# A minibinder against a RelE/ParE family toxin

The binder covered a surface where a helix, a loop and a stretch of strand meet on a Bacteroidota toxin of the type II toxin-antitoxin RelE/ParE family. The structures and binding effects described here were all predicted, and none was measured.

Target sequence: MSYPIFWSDEAIRNLETILSYLSTKWTEKEASSFKARLAEQLSIISKFPTVFPVSPSVPRLRKAVLTKQTIIFYEFRDQHIYIAYLFESRQNPDKVS

Starting binder sequence: MEKEEIVKFLEEMKKEFPEEAKIIDEMIKALKDKKIIEGFYNMYKKGKEQGISGEEILKFFKLLYKSYLEEQLLEEFLFEN

This is the structural model for those sequences.
């Protein structure tokens, strides 16, 4: 059983920014590899939405680490998956902890 | 008990798919970590309930394991303590 995935406007903008960064600062191959990895992670989230832990810092959201630099933050509620935003450290390496 | 059930499944998959032995052995070693045990067990039970084949469950285990490896590098980055 797979659950439907909905993307927030912020998550869509995050994805577009990440893809633009990868294709511009690296290569189109890097952007394509990222898209392939994203599809794999979304397949996990769609079939097993509770397998990734709730984020301690944002308790309504679960976090699914996609790469060493990218995290998907999503909510599973009422049999629907809502991608809230993507975090990408390469665009802001000073990021906090 | 949860760990033992996952190890039994992975050993069965190693017998059926010997070409996967290296990654399966890595996953078995990772079952020292309670978070990994919980994630794999959740996925295993849900996959069995859905009637997903062992080969397909193994495929998802490998993807989840890859995600856990990436998470180790980011946990201190994202923890707020």
């Amino acid at each position: 059983m797979s659950y439907p995935i909905f993307w927030s406007d912020e998550a869509i903008r995050n994805l577009e920014t990440i893809l633009s960064y990868l294709s511009t600062k690296w290569t189109e191959k890097e952007a394509s590899s990222f898209k392939a990895r994203l599809a794999e992670q979304l397949s996990i989230i769609s079939k097993f939405p509770t397998v990734f832990p709730v984020s301690p810092s944002v308790p309504r959201l679960r976090k699914a680490v996609l790469t060493k630099q990218t995290i998907i933050f999503y909510e599973f509620r009422d049999q629907h998956i809502y991608i809230a935003y993507l975090f990408e450290s390469r665009q802001n390496p000073d990021k906090v902890s | 008990m949860e760990k033992e059930e996952i190890v039994k499944f992975l050993e069965e998959m190693k017998k059926e798919f010997p070409e996967e032995a290296k990654i399966i052995d890595e996953m078995i070693k990772a079952l020292k970590d309670k978070k990994i045990i919980e994630g794999f067990y959740n996925m295993y039970k849900k996959g069995k309930e859905q009637g997903i084949s062992g080969e397909e469950i193994l495929k998802f285990f490998k993807l989840l394991y890859k995600s856990y490896l990436e998470e180790q590098l980011l946990e201190e980055f994202l923890f707020e303590n």

The 81-residue binder used its third and fourth helices to face the target's Arg37–Lys47 helix, Phe48–Phe52 loop and Val65–Ile71 strand region. Each variant added binder mutations to the baseline, meaning the best design so far, and was compared with it.

## The target loop and the rim

The first variant combined M43I, K66R and L78Y. Met43 had packed against target Phe48 and Val51, Lys66 lay against the like-charged target Arg37, and Leu78 had no lasting contact. By the model, the variant was more likely to bind, and it became the baseline. Ile43 kept both hydrophobic partners, Arg66 stayed beside Arg37 while adding a salt bridge to target Glu40, and Tyr78 met target Lys95. The added charge pairing may have helped, but no mutation was isolated.

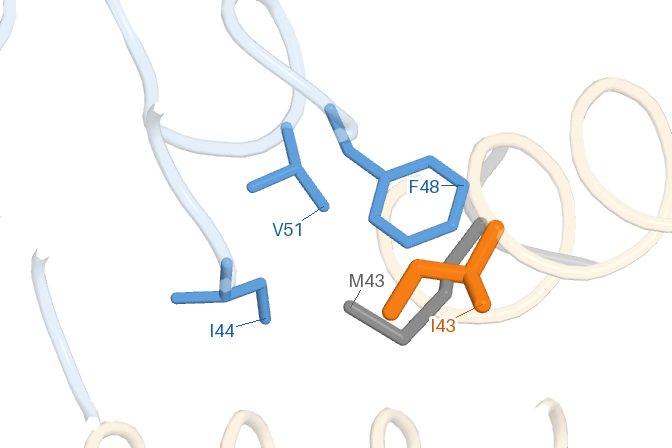
M43I near target Ile44, Phe48 and Val51, with the old side chain gray, the new one orange and target residues blue. Dashes in these pictures mark polar contacts in a single prediction; the text follows the consensus of the predictions, so the two can differ.

Next came N42Q and L74M. Asn42 had hydrogen-bonded to target Thr50 and touched Val51, while Leu74 rested on target Lys68 and Ile71. Predicted binding became more likely again, and both mutations were carried forward. Gln42 added packing on Thr50 and hydrogen bonds to the backbone of Thr50 and Val51, suggesting that the longer amide reached the loop better. Met74 kept the leucine's partners.

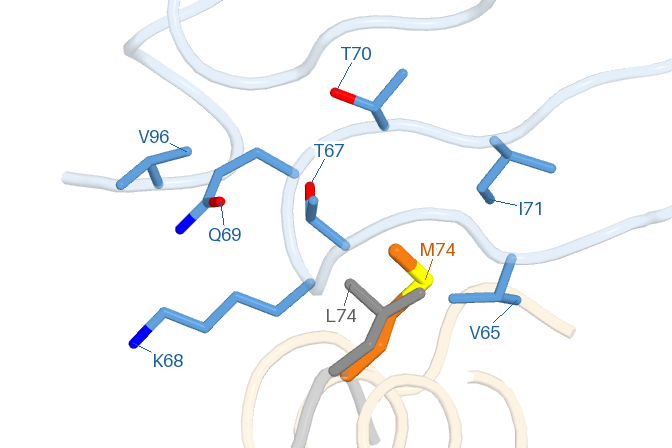
L74M beside target Lys68, Gln69 and Ile71.

## The strand region and the target helix

I43P, L64I and E70A were tried together. Ile43 had touched target Phe48 and Val51, and Leu64 target Ile44, Val51 and Phe52. Glu70 lay on target Thr67 and hydrogen-bonded to the Lys68 backbone. The model judged this variant far less likely to bind and could not place it reliably. Proline lacks the amide hydrogen that a helix needs, making Pro43 a plausible cause.

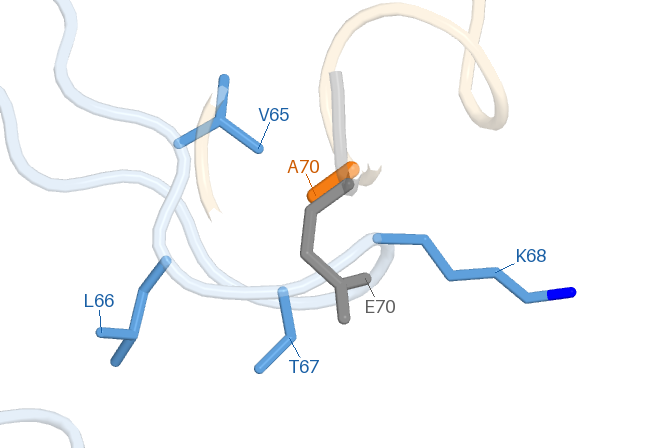
E70A near target Val65, Leu66, Thr67 and Lys68.

Another variant paired E70F with Y78L, replacing the glutamate at target Thr67 and Lys68 and a tyrosine that by then only grazed target Ser89. Binding was far less likely in the prediction, with no dependable arrangement of the chains. Leu78 had been present in the starting design, so suspicion fell more on the bulky ring at position 70.

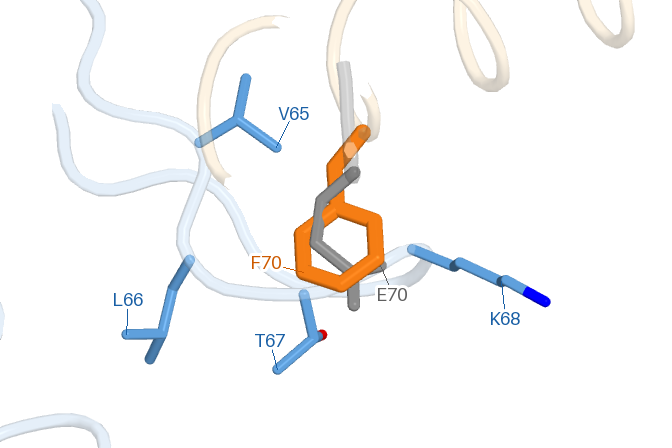
E70F beside target Leu66, Thr67 and Lys68.

L63I and E70P changed a leucine lying on target Glu40 and, again, the glutamate at the Lys68 backbone. The modelled likelihood of binding dropped sharply. Ile63 reached both Glu40 and target Ile44, but Pro70 held no stable contact, the binder shifted, and its Leu64 left Ile44. Proline probably distorted the fourth helix.

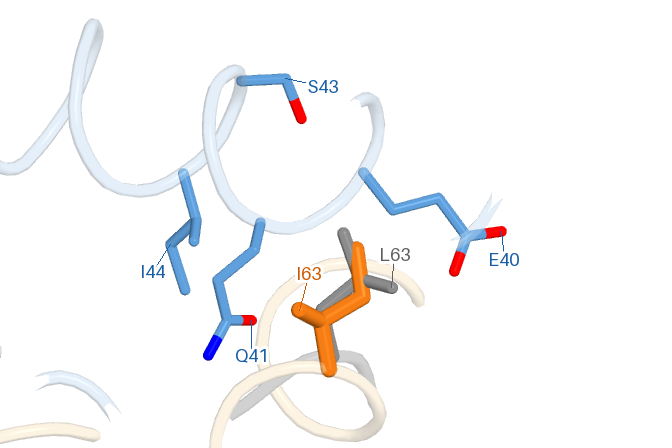
L63I among target Glu40, Gln41, Ser43 and Ile44.

F60D, L64Y and S67E altered the middle of the interface. Phe60 had covered target Ser43, Ile44, Lys47 and Phe48, and Leu64 touched target Ile44, Val51 and Phe52. Ser67 lay on Phe52 and hydrogen-bonded to target Gln41 and the Val65 backbone. The combination was much less likely to bind, by the model. Asp60 formed a salt bridge with Lys47, but Tyr64 missed Ile44 and Glu67 lost the Gln41 hydrogen bond. Placing carboxylates against hydrophobic side chains probably cost more than the salt bridge returned.

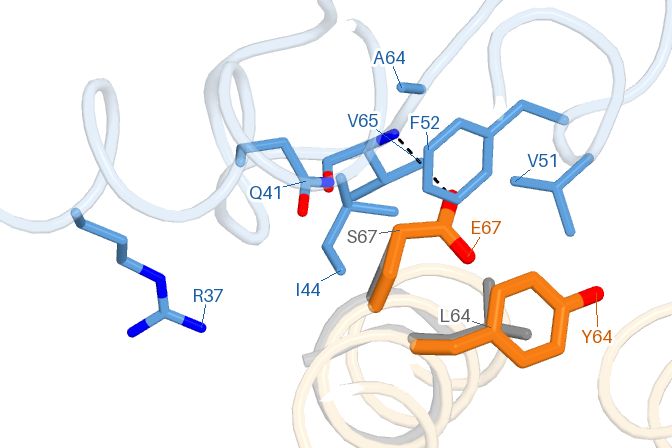
S67E and L64Y near target Gln41, Ile44, Val51, Phe52 and Val65.

I43P returned alongside L63Q and E70K, at positions that had contacted target Phe48 and Val51, Glu40, and Thr67 and Lys68, respectively. This variant was predicted to be far less likely to bind, and its placement was uncertain. Besides the helical proline, a positive charge near target Lys68 could have contributed.

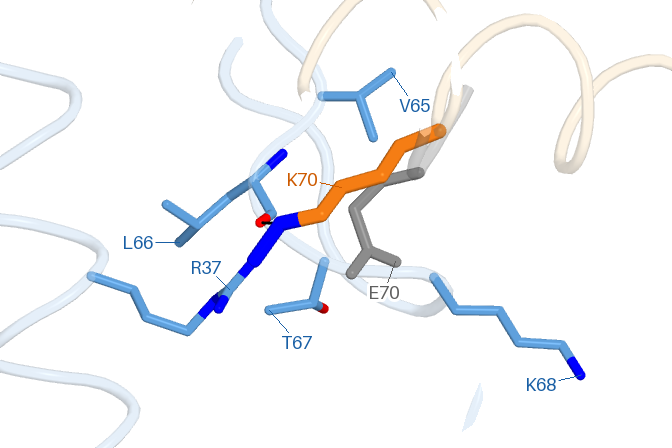
E70K near target Arg37, Thr67 and Lys68.

## The polar edge and the hydrophobic center

Q50N, R66Q and E80R lay toward the edges. Gln50 had hydrogen-bonded to the backbone of target Met1, Arg66 contacted target Arg37 and paired with Glu40, and Glu80 had no persistent partner. The model made this variant less likely to bind. The shorter Asn50 only brushed Met1, Gln66 kept Arg37 but lost the salt bridge, and Arg80 found no partner. The lost polar interactions apparently outweighed any relief of repulsion from Arg37.

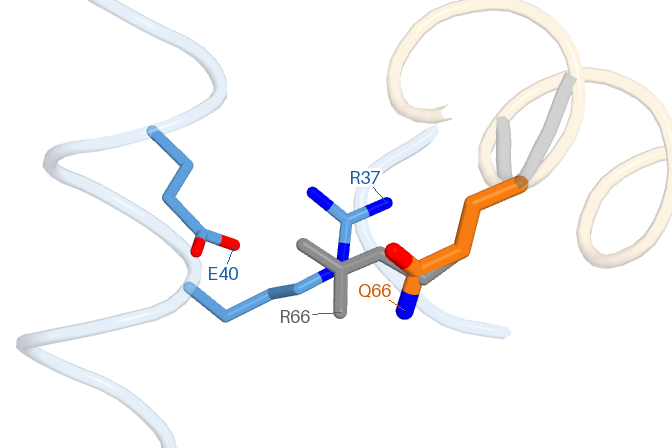
R66Q beside target Arg37 and Glu40.

F60I and L63P replaced the ring spanning target Ser43, Ile44, Lys47 and Phe48 and the leucine on target Glu40. The computed chance of binding fell steeply, and no trustworthy complex emerged. Either reduced hydrophobic coverage or a proline within the helix could have accounted for it.

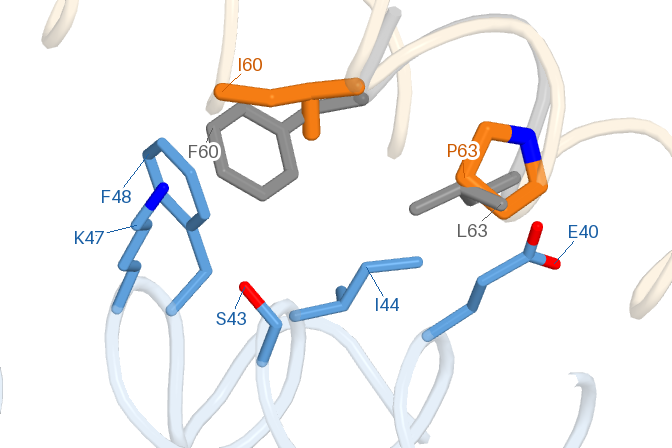
F60I and L63P facing target Glu40, Ile44, Lys47 and Phe48.

L63I was then paired with L64F. Leu63 had touched target Glu40, and Leu64 target Ile44, Val51 and Phe52. The resulting design was more likely to bind, according to the model, and became the baseline. Ile63 added Ile44, while Phe64 kept the leucine's partners and probably filled that hydrophobic patch more fully. Binder Glu70 and Leu73 gained contacts with target Leu66 and Lys68, respectively. The Arg66 salt bridge disappeared, so it seemed dispensable, and the result also pointed to proline as the problem when L63I had accompanied E70P.

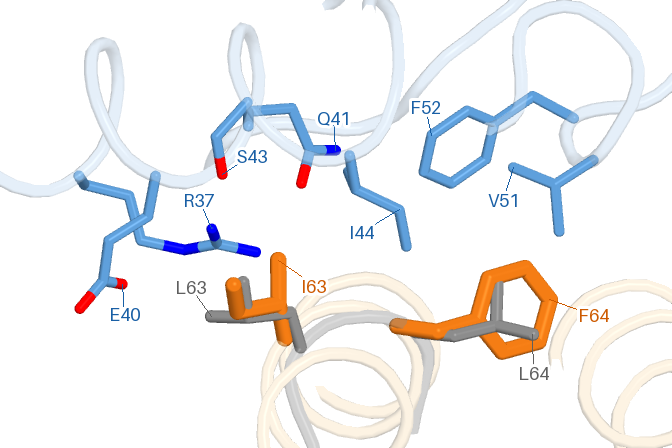
L64F and L63I near target Glu40, Ile44, Val51 and Phe52.

## Along the loop and strand backbones

Q42L, E70Y and E71V replaced polar side chains. Gln42 had hydrogen-bonded to target Thr50 and Val51, Glu70 lay on target Leu66 and Thr67 while bonding to the Lys68 backbone, and Glu71 touched target Val65. By the model, binding became far less likely. Leu42 and Tyr70 packed against more residues but made none of those hydrogen bonds, Val71 stayed on Val65, and binder Phe64 left target Ile44. Extra packing seemed a poor substitute for polar partners at exposed backbone.

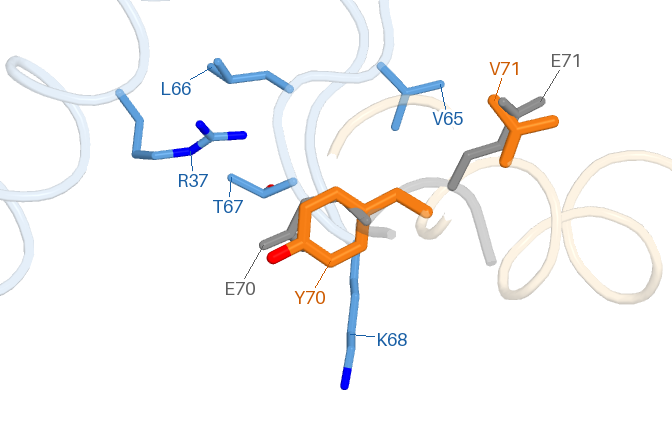
E70Y and E71V beside target Val65, Leu66, Thr67 and Lys68.

I43V and E70Q shortened the side chain on target Phe48 and Val51 and neutralized the one along target Leu66 to Lys68. The predicted likelihood of binding was much lower. Val43 no longer reached Val51, and Gln70 kept the backbone hydrogen bond but lost Leu66. Binder Leu73 also left Lys68. Looser packing may have contributed, although these modest changes did not fully explain so large a drop.

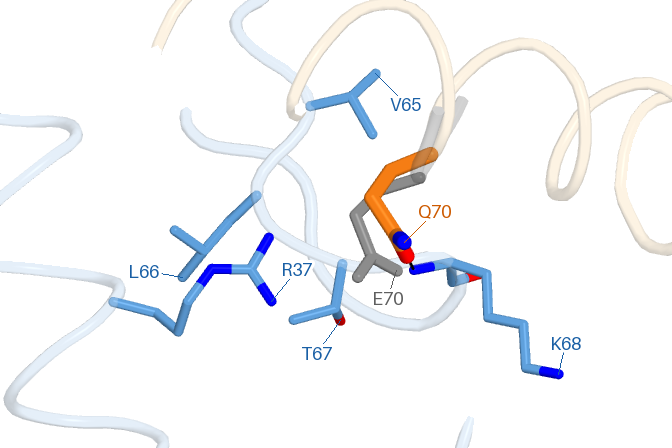
E70Q near target Leu66, Thr67 and Lys68.

In the next variant, I63Q and L73T changed residues resting on target Glu40 and Ile44 and on target Lys68, respectively. The model found it far less likely to bind. Thr73 still touched Lys68, but Gln63 kept only Ile44, and binder Phe60, Phe64 and Glu70 each lost some packing. The polar replacements may have loosened the seating of the whole helix.

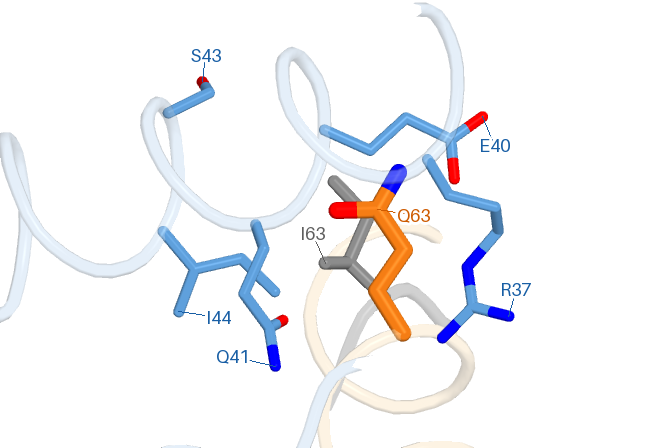
I63Q among target Glu40, Gln41 and Ile44.

E70K and E71K reversed the charges lying along target Val65 to Lys68. Binding became much less likely in the model, which settled on no convincing complex. With target Arg37 and Lys68 nearby, electrostatic repulsion was a reasonable explanation.

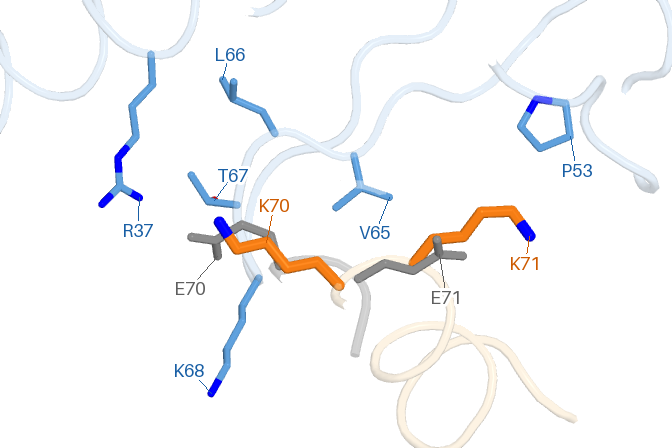
E70K and E71K near target Arg37, Val65 and Lys68.

## The ends and middle of the binding face

Q42Y and M74W introduced large rings. Gln42 had bonded to the target loop at Thr50 and Val51, and Met74 by then touched target Lys68, Gln69 and Ile71. The pair left the binder less likely to bind, by the model. Trp74 reached target Phe87 and Ser89 and hydrogen-bonded to the Thr67 and Lys68 backbone, and the Arg66 salt bridge returned. Tyr42 kept a hydrogen bond to Thr50 but lost those to the loop backbone, which may have outweighed the gains.

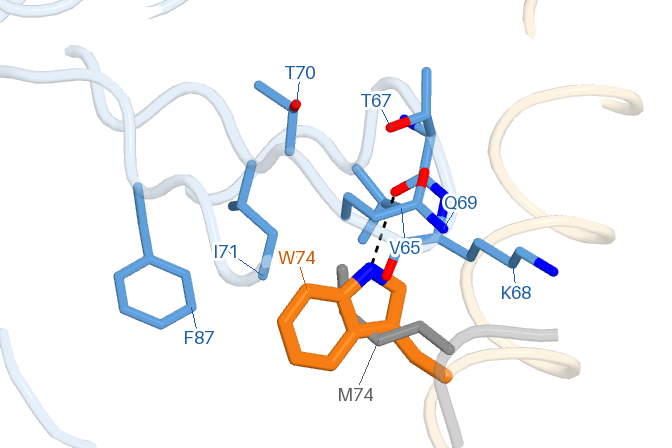
M74W near target Thr67, Lys68, Ile71 and Phe87.

Y68W, E70A and F77R followed. Binder Tyr68 had made no regular contact, Glu70 lay along target Leu66 to Lys68, and Phe77 rested on target Lys68. The predicted likelihood of binding was essentially unchanged, and the baseline was kept. Trp68 stayed clear of the target, Ala70 touched only Thr67, and Arg77 skimmed Lys68 and Gln69, while Arg66 again paired with target Glu40. The Glu70 hydrogen bond was thus not essential here, perhaps because alanine is small and suits a helix, or because other changes compensated.

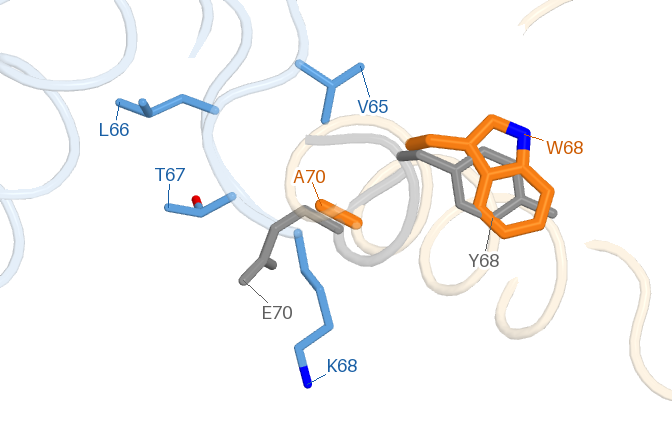
E70A and Y68W with target Val65, Leu66, Thr67 and Lys68.

F60I, I63K and F64L changed residues that converged on target Ile44 and together extended from Glu40 to Phe52. The model rated the variant far less likely to bind and gave it no reliable position. Leu64 had served in earlier baselines, so the loss of the Phe60 ring and the charge at 63 were the likelier causes.

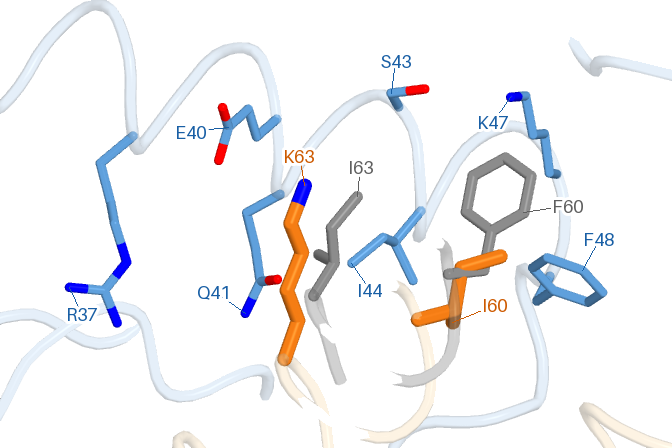
F60I and I63K facing target Glu40, Ile44, Lys47 and Phe48.

## What the target surface favored

The best design carried N42Q, M43I, L63I, L64F, K66R, L74M and L78Y. By the model, it was far more likely to bind than the starting design, and its interface was predicted with confidence.

Final binder sequence: MEKEEIVKFLEEMKKEFPEEAKIIDEMIKALKDKKIIEGFYQIYKKGKEQGISGEEILKFFKIFYRSYLEEQLMEEFYFEN

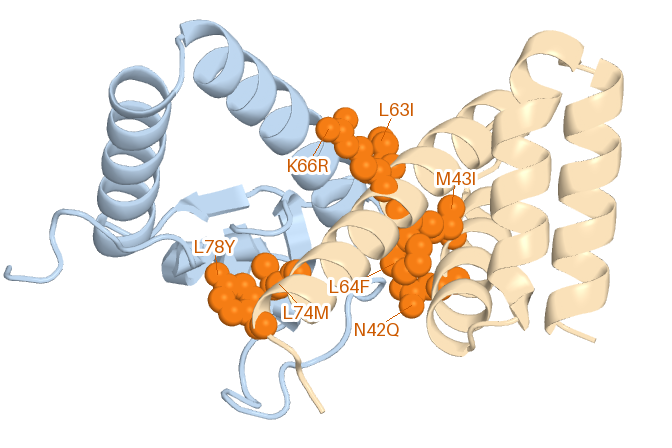
The final complex, with the target pale blue, the binder pale orange and side chains that differ from the start as orange spheres.

The predictions favored a hydrophobic center, with binder Ile43, Phe60, Ile63 and Phe64 covering target Ile44, Phe48, Val51 and Phe52. Around it they favored well-placed polar groups: Gln42 at the target's Thr50–Val51 backbone, Gln50 at its Met1 backbone, and a small Ser67 between its Gln41 and Val65. Binder Glu70 and Glu71 suited the strand region, although alanine at 70 was tolerated in one combination, and Leu73 and Met74 supplied nonpolar packing on target Lys68.

The changes to avoid, by these predictions, were helical prolines, charged or polar residues in the hydrophobic center, lysines at binder positions 70 and 71, and rings at 42 or 70 in place of backbone hydrogen bonds. Since mutations always came in groups, these preferences remained inferences about individual positions.